# Side-chain changes in a minibinder against a bacterial glutaredoxin

The surface that the binder covers on its target, a bacterial glutaredoxin, is assembled from helices, a short strand and connecting loops. It mixes aromatic and aliphatic side chains with charged groups and exposed backbone.

Target sequence: MSEIRQALEQAIEDNKICLFVKGTKEMPRCGFSASVIEIFKQLDVPFTCVDILADPRLRPELVSISQWPTTPQIFLNGEFIGGGDIIREMFANGELRPMVEQALAS

The binder is a 63-residue miniprotein.

Starting sequence: PPSRKMLQNYLRHFRQFRRQYPGLSKEEALEKFREKYERALRADGYTADDFDFDEIEEFLARQ

Predicted complex (target, then binder):
């Protein structure tokens, strides 16, 4: 197992809410990443952002783990929930908050 | 060939995509969906050979 894959799997396992985004929580580098970060800020819960632009090896390994080719990618309690489109839809429908609260309680 | 997990992920995302465009036929929605993800992949440095969209599109069309 590569060092990059091990680091990604550790981040996914160690953080109940783990967002893989372009840029940082404070300085997102694309609109899709910014929109997902803003959603989780509005939920007012602790969450971790991993900047996939920090190392070009990160994205290929992340894609291998999630089997999803684009960013952002959202993991709750170690499970890939979806990309930005799904998160935005779930937030708009009121579905995201209970799912996030359930993940934090487990 | 795309994995079962990858096909399931695309199906979930395609169903969400269709809710954003309720006036499009399934065929029109598939065309726009393919364009969206091909563009995202190219922006990330992938080439046409790096994604298996013909098989994914055929799978989605049967759903």
């Amino acid at each position: 197992m590569s060092e990059i894959r091990q680091a990604l799997e550790q981040a996914i396992e160690d953080n109940k809410i783990c967002l893989f985004v372009k840029g940082t929580k404070e300085m997102p580098r694309c609109g899709f990443s910014a929109s997902v970060i803003e959603i989780f800020k509005q939920l007012d819960v602790p969450f971790t952002c991993v900047d996939i632009l920090a190392d070009p090896r990160l994205r290929p390994e992340l894609v291998s783990i999630s089997q999803w080719p684009t960013t952002p990618q959202i993991f709750l309690n170690g499970e890939f929930i979806g990309g930005g489109d799904i998160i935005r839809e779930m937030f708009a429908n009121g579905e995201l908050r209970p799912m996030v609260e359930q993940a934090l309680a487990s | 060939p795309p994995s079962r997990k990858m096909l399931q992920n695309y199906l979930r995302h395609f169903r969400q995509f269709r809710r954003q465009y309720p006036g499009l036929s399934k065929e029109e929605a598939l065309e726009k969906f393919r364009e969206k993800y091909e563009r995202a992949l190219r922006a990330d440095g992938y080439t046409a050979d790096d994604f298996d969209f013909d098989e994914i599109e055929e799978f989605l069309a049967r759903q």

All structures and binding effects here are model predictions, and experiments might show otherwise. Each mutant is made from, and compared with, the best design so far, called the working design. At first this is the starting sequence, which has no reliable placement on the target. Changed residues always belong to the binder.

## 1. Lysine 5 to threonine and leucine 41 to isoleucine

Lys5 lies in the binder's first helix and Leu41 in its second, and neither has a known partner. Changing them to threonine and isoleucine gives a predicted loss. The mutant's placement is also uncertain, so contacts cannot explain the result, although both new residues are β-branched and may suit a helix less well.

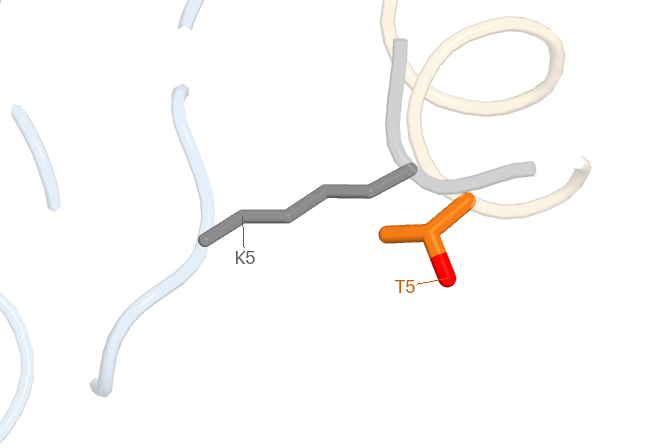
Lysine 5 to threonine, with the old binder overlaid on the new pose, the old side chain gray and the new orange; target residues, blue elsewhere, are too distant to appear. Only one of the repeated predictions is pictured each time, with dashes for its possible hydrogen bonds; a bond that most other predictions lack is treated as absent in the text.

## 2. Serine 3 to glutamine and arginine 12 to phenylalanine

Ser3, in the opening loop, becomes glutamine, while Arg12, in the first helix, becomes phenylalanine. Neither has defined contacts beforehand. The mutant is predicted to bind more weakly. It finds no dependable position on the target, and the effects of the two changes cannot be separated here.

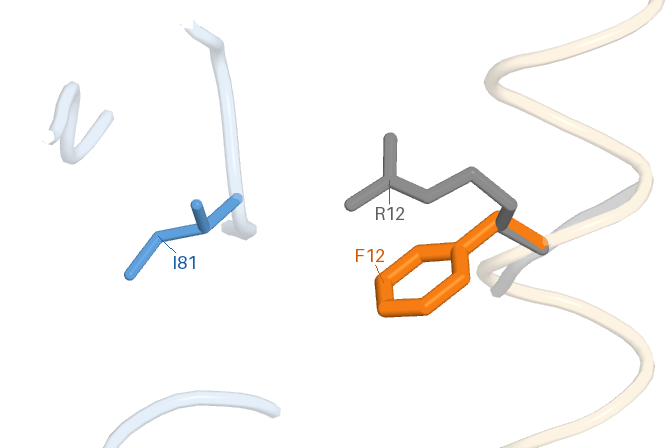
Arginine 12 to phenylalanine near target Ile81, with the old binder overlaid on the new pose.

## 3. Aspartate 44 to asparagine

Asp44, in the second helix, has no assignable partner, and asparagine removes its charge while keeping its shape. Predicted binding is essentially unchanged, so the working design stays. With the pose still unresolved, the charge appears to matter little in this background.

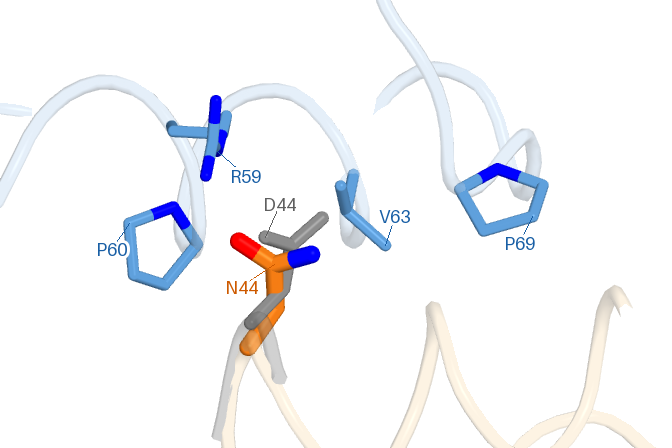
Aspartate 44 to asparagine near target Arg59, Pro60, Val63 and Pro69, with the old binder overlaid on the new pose.

## 4. Lysine 5 to serine and aspartate 44 to threonine

Lys5 and Asp44, both without established contacts, exchange their charges for the small hydroxyl side chains of serine and threonine. This mutant is predicted to bind worse. No trustworthy interface emerges to show why.

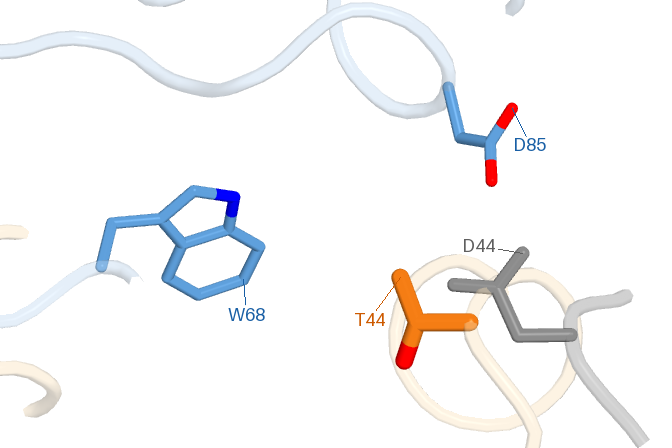
Aspartate 44 to threonine near target Trp68 and Asp85, with the old binder overlaid on the new pose.

## 5. Aspartate 44 to phenylalanine and tyrosine 46 to isoleucine

Phenylalanine replaces Asp44, and isoleucine replaces Tyr46 in the following loop, where partners are likewise unknown. The result is a predicted loss. Making this region more hydrophobic does not settle the binder on the target, and neither change can be blamed individually.

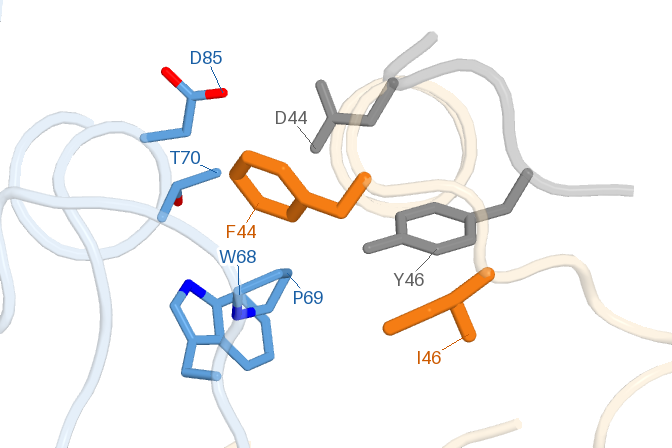
Aspartate 44 to phenylalanine and tyrosine 46 to isoleucine near target Trp68, Pro69, Thr70 and Asp85, with the old binder overlaid on the new pose.

## 6. Aspartate 44 to arginine

Arginine reverses the charge of Asp44, still without a defined partner, and lengthens the side chain. Binding is predicted to weaken, and the placement remains doubtful. Since asparagine makes little difference, the cost may come from added bulk or positive charge.

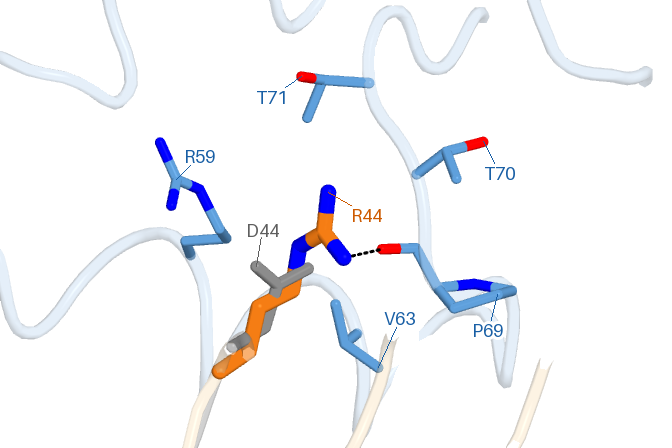
Aspartate 44 to arginine near target Arg59, Val63, Pro69, Thr70 and Thr71, with the old binder overlaid on the new pose.

## 7. Arginine 12 to phenylalanine

Arg12, whose contacts are unknown, now becomes phenylalanine with Ser3 left intact. The mutant is predicted to bind worse. Phenylalanine is therefore unfavorable here on its own, though without a credible pose the reason stays open.

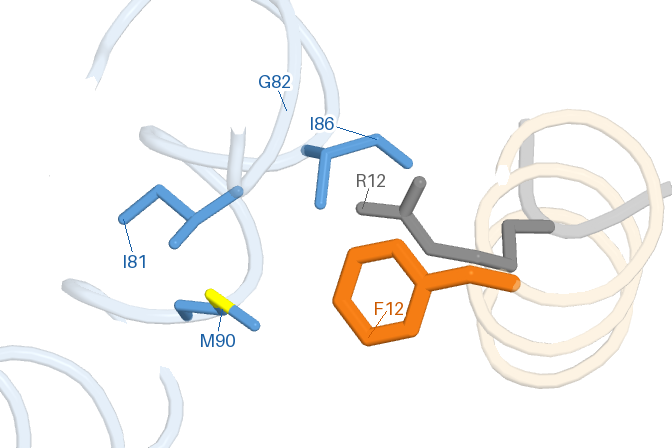
Arginine 12 to phenylalanine near target Ile81, Gly82, Ile86 and Met90.

## 8. Arginine 12 to methionine and glutamine 16 to alanine

Arg12 and Gln16, polar residues a turn apart in the first helix and without assigned partners, become methionine and alanine. The mutant is predicted to bind more tightly and becomes the working design.

The binder now adopts a defined pose. Ala16 rests against target Asp85, Ile86 and Glu89, while Met12 grazes Ile86. Replacing two long polar side chains plausibly lets the helix approach the nonpolar surface around Ile86, but the credit belongs to the pair.

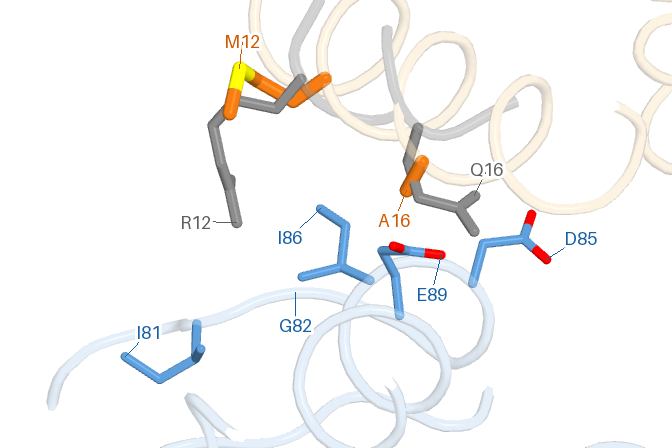
Arginine 12 to methionine and glutamine 16 to alanine near target Ile81, Gly82, Asp85, Ile86 and Glu89.

## 9. Asparagine 9 to tryptophan and histidine 13 to isoleucine

In the first helix, Asn9 hydrogen-bonds to the target backbone at Ser66 and Gln67 and lies against Trp68 and Phe80. Binder His13 bonds to the backbone of target Gly83 and contacts Trp68, Gly82 and Ile86. Substituting tryptophan and isoleucine brings a large predicted loss, and the defined pose disappears.

Isoleucine has no polar side-chain group, and tryptophan is probably too bulky to stand in for asparagine. The original pair likely fixes the helix in position through its directional bonds.

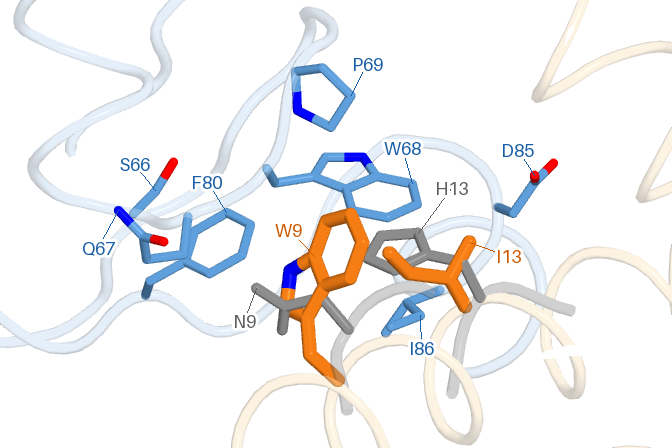
Asparagine 9 to tryptophan and histidine 13 to isoleucine near target Ser66, Gln67, Trp68, Phe80 and Ile86, with the mutant overlaid on the earlier pose.

## 10. Tyrosine 10 to phenylalanine

Tyr10, in the first helix, leans on target Trp68, and phenylalanine removes only its hydroxyl. The modelled interface improves, and the change is carried forward.

Phe10 contacts both Trp68 and Pro69 of the target. Binder Leu41 also reaches target Thr70, and binder Asp44 adds a salt bridge to Lys22 and packing against Arg59, although binder Met6 leaves Trp68. A plain ring probably suits the nonpolar tryptophan–proline patch better, allowing the binder to reseat.

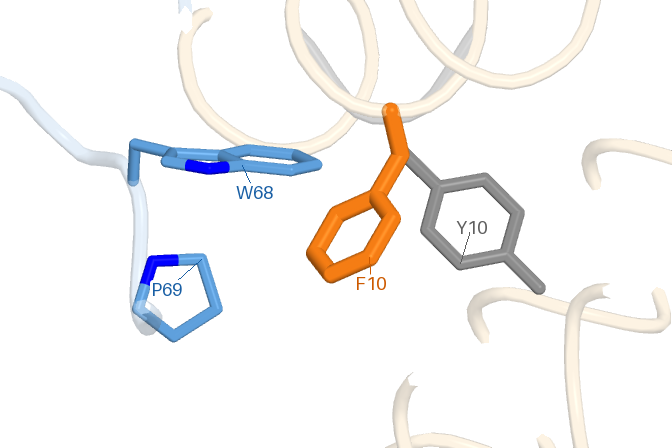
Tyrosine 10 to phenylalanine near target Trp68 and Pro69.

## 11. Phenylalanine 10 to leucine and aspartate 44 to asparagine

Phe10, which covers target Trp68 and Pro69, becomes leucine. Asp44, salt-bridged to target Lys22 and Arg59, becomes asparagine. The mutant is predicted to bind far more weakly.

Leu10 keeps only Trp68, and Asn44 merely brushes target Val63 and Pro69. Binder Met6 and Ala40 move against Pro69, but Leu41 and Tyr46 lose target Thr70 and Arg59, respectively. Losing the ring, the salt bridges or both may shift the binder out of its seat.

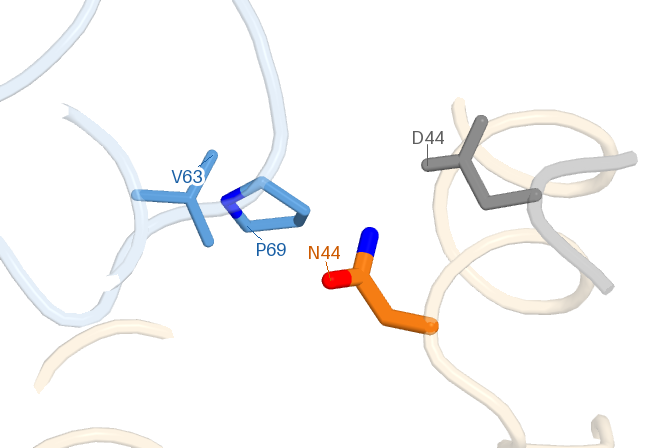
Aspartate 44 to asparagine near target Val63 and Pro69, with the old binder overlaid on the new pose.

## 12. Alanine 43 to aspartate and aspartate 44 to asparagine

Ala43, a second-helix residue with no persistent contact, becomes aspartate, while Asp44, paired with target Lys22 and Arg59, becomes asparagine. The outcome is a predicted gain, and both changes enter the working design.

Asp43 makes a backbone hydrogen bond to Lys22. Asn44 makes one to Arg59, fits against Arg59 and Thr70, and bonds to both the backbone and side chain of target Thr71. Binder Tyr46 and Phe51 gain target Val63, while Arg19 and Leu41 give up packing against target Glu89 and Thr70, respectively.

An amide both donates and accepts hydrogen bonds, which may suit this loop, and Asp43 keeps a negative charge nearby. Since Asn44 brings no gain in mutants 3 and 11, any benefit seems to depend on context, perhaps Phe10 or Asp43.

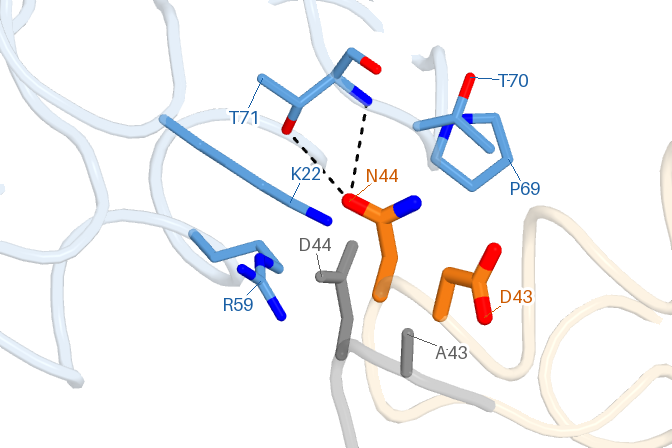
Alanine 43 to aspartate and aspartate 44 to asparagine near target Lys22, Arg59, Pro69, Thr70 and Thr71.

## 13. Alanine 16 to histidine and lysine 36 to asparagine

Ala16 now only skims target Ile86 and Glu89, and Lys36, in the second helix, forms a salt bridge with target Asp85. With histidine and asparagine in their places, the modelled interface deteriorates.

His16 contacts target Ile86, Glu89 and Met90 and hydrogen-bonds to Glu89, and its neighbors in the helix add contacts too. However, Asn36 has no lasting partner, and binder Asn44 loses its bonds to Thr71. The losses along the second helix seem to outweigh the additions along the first.

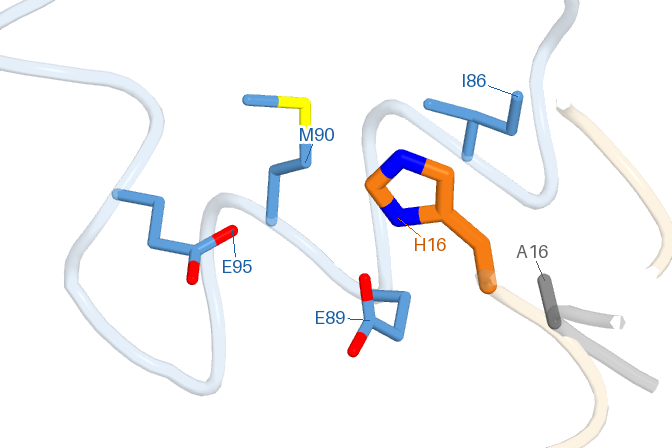
Alanine 16 to histidine near target Ile86, Glu89, Met90 and Glu95.

## 14. Lysine 36 to tyrosine and alanine 40 to leucine

Tyrosine replaces Lys36, the partner of target Asp85, and leucine replaces Ala40, which lightly touches target Thr70 a turn further along. The mutant is predicted to bind much worse.

Tyr36 lies against Asp85 and hydrogen-bonds to it, and Leu40 reaches target Phe32 and Thr70, while binder Asn44 stops packing against Arg59. A neutral hydrogen bond may be a poor substitute for the salt bridge, and leucine may crowd the helix.

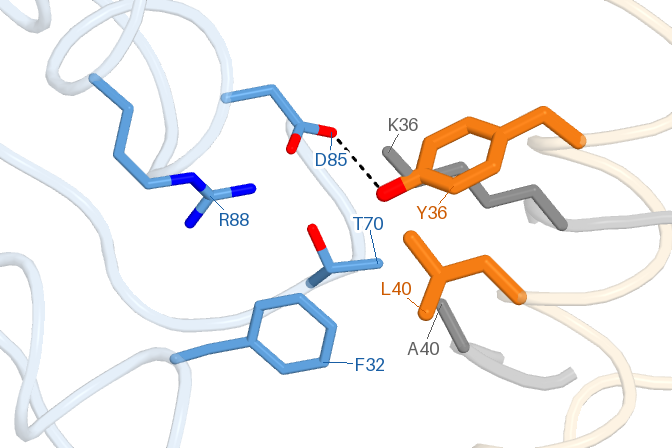
Lysine 36 to tyrosine and alanine 40 to leucine near target Phe32, Thr70, Asp85 and Arg88.

## 15. Alanine 16 to tyrosine and leucine 41 to phenylalanine

Ala16, just touching target Ile86 and Glu89, becomes tyrosine, and Leu41, resting on target Pro69, becomes phenylalanine. The predicted loss is large.

Tyr16 covers target Ile86, Glu89 and Met90 and bonds to Glu95. Phe41 takes up Trp68 and Pro69, but binder Phe10 loses both, and Asn44 loses its backbone bond to target Arg59. The added rings appear to displace existing contacts, with Phe41 possibly competing against Phe10.

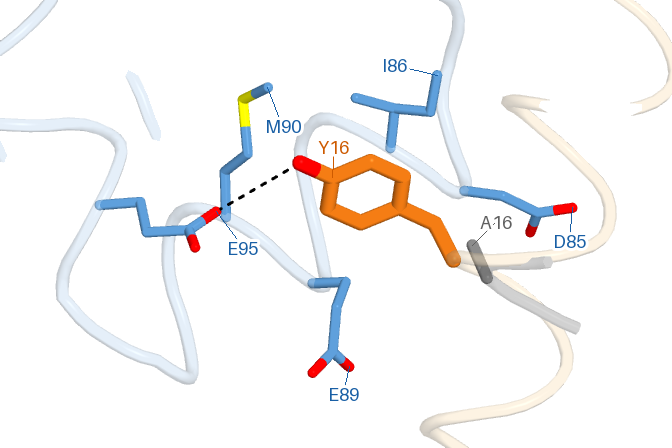
Alanine 16 to tyrosine near target Asp85, Ile86, Glu89, Met90 and Glu95.

## 16. Phenylalanine 33 to tyrosine and tyrosine 37 to methionine

In the second helix, Phe33 has no consistent target contact, whereas Tyr37 sits against target Trp68 and hydrogen-bonds to Asp85. When they become tyrosine and methionine, the modelled interface deteriorates sharply.

Tyr33 scarcely reaches Trp68, and Met37 retains that partner but not the Asp85 bond. Binder Tyr46 gains contacts, yet Met12 loses target Ile86 and His13 loses Gly82 and Gly83. Tyr37 may help position both helices, though the new hydroxyl at 33 could also disturb them.

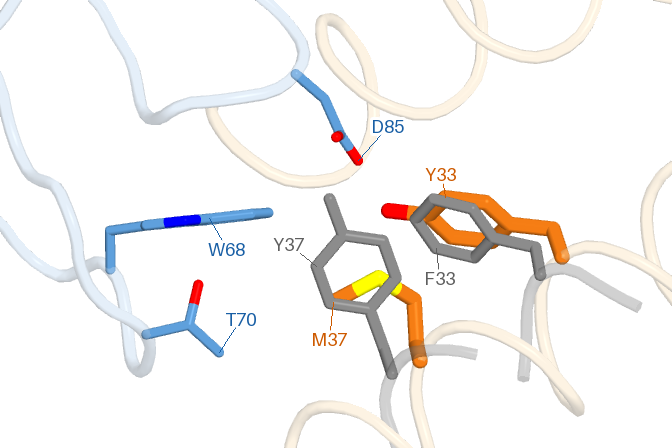
Phenylalanine 33 to tyrosine and tyrosine 37 to methionine near target Trp68, Thr70 and Asp85.

## 17. Lysine 36 to tyrosine and phenylalanine 51 to valine

Lys36, salt-bridged to target Asp85, becomes tyrosine, and the loop residue Phe51, spanning target Val63 and Pro69, becomes valine. Binding is predicted to be far weaker.

Tyr36 again packs and hydrogen-bonds with Asp85, Val51 reaches only Pro69, and binder Asn44 loses a bond to Thr71. Every mutant lacking Lys36 fares worse, which suggests that its charge matters, although each carries a second change.

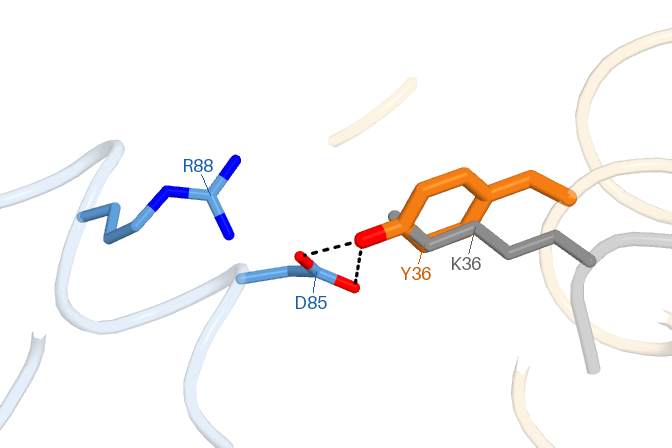
Lysine 36 to tyrosine near target Asp85 and Arg88.

## The resulting design and the target's preferences

The best design is mutant 12, which combines Phe10, Met12, Ala16, Asp43 and Asn44. It is predicted to bind far better than the starting sequence, with a confidently modelled interface.

Final sequence: PPSRKMLQNFLMHFRAFRRQYPGLSKEEALEKFREKYERALRDNGYTADDFDFDEIEEFLARQ

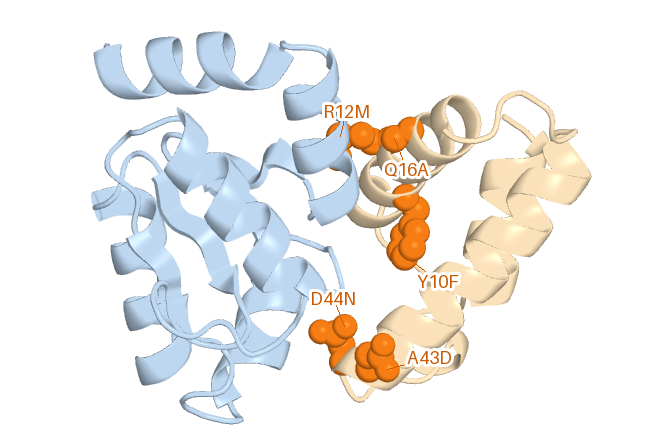
The final complex, with the target pale blue, the binder pale orange and side chains that differ from the start as orange spheres.

The predictions favor a binder that surrounds target Trp68 and Pro69 with fitted nonpolar surface: phenylalanine at 10, the ring of Tyr37, leucine at 41 and phenylalanine at 51. Along the first helix they favor Asn9 and His13 for bonding to the target backbone, with methionine at 12 and a small residue at 16 beside target Ile86.

Around this center, the preferred chemistry is complementary and polar. Binder Lys36 and Tyr37 engage target Asp85, binder Arg19 pairs with Glu89, and the binder's Asp43–Asn44 pair meets Lys22, Arg59 and Thr71.

The predictions disfavor phenylalanine at 12 in the starting background, bulky replacements at 16, 40 and 41, and removal of the polar partners at 9, 13, 36 and 37, though most of this evidence comes from paired changes. On this surface, new contacts from a larger side chain are not expected to help when they displace those already in place.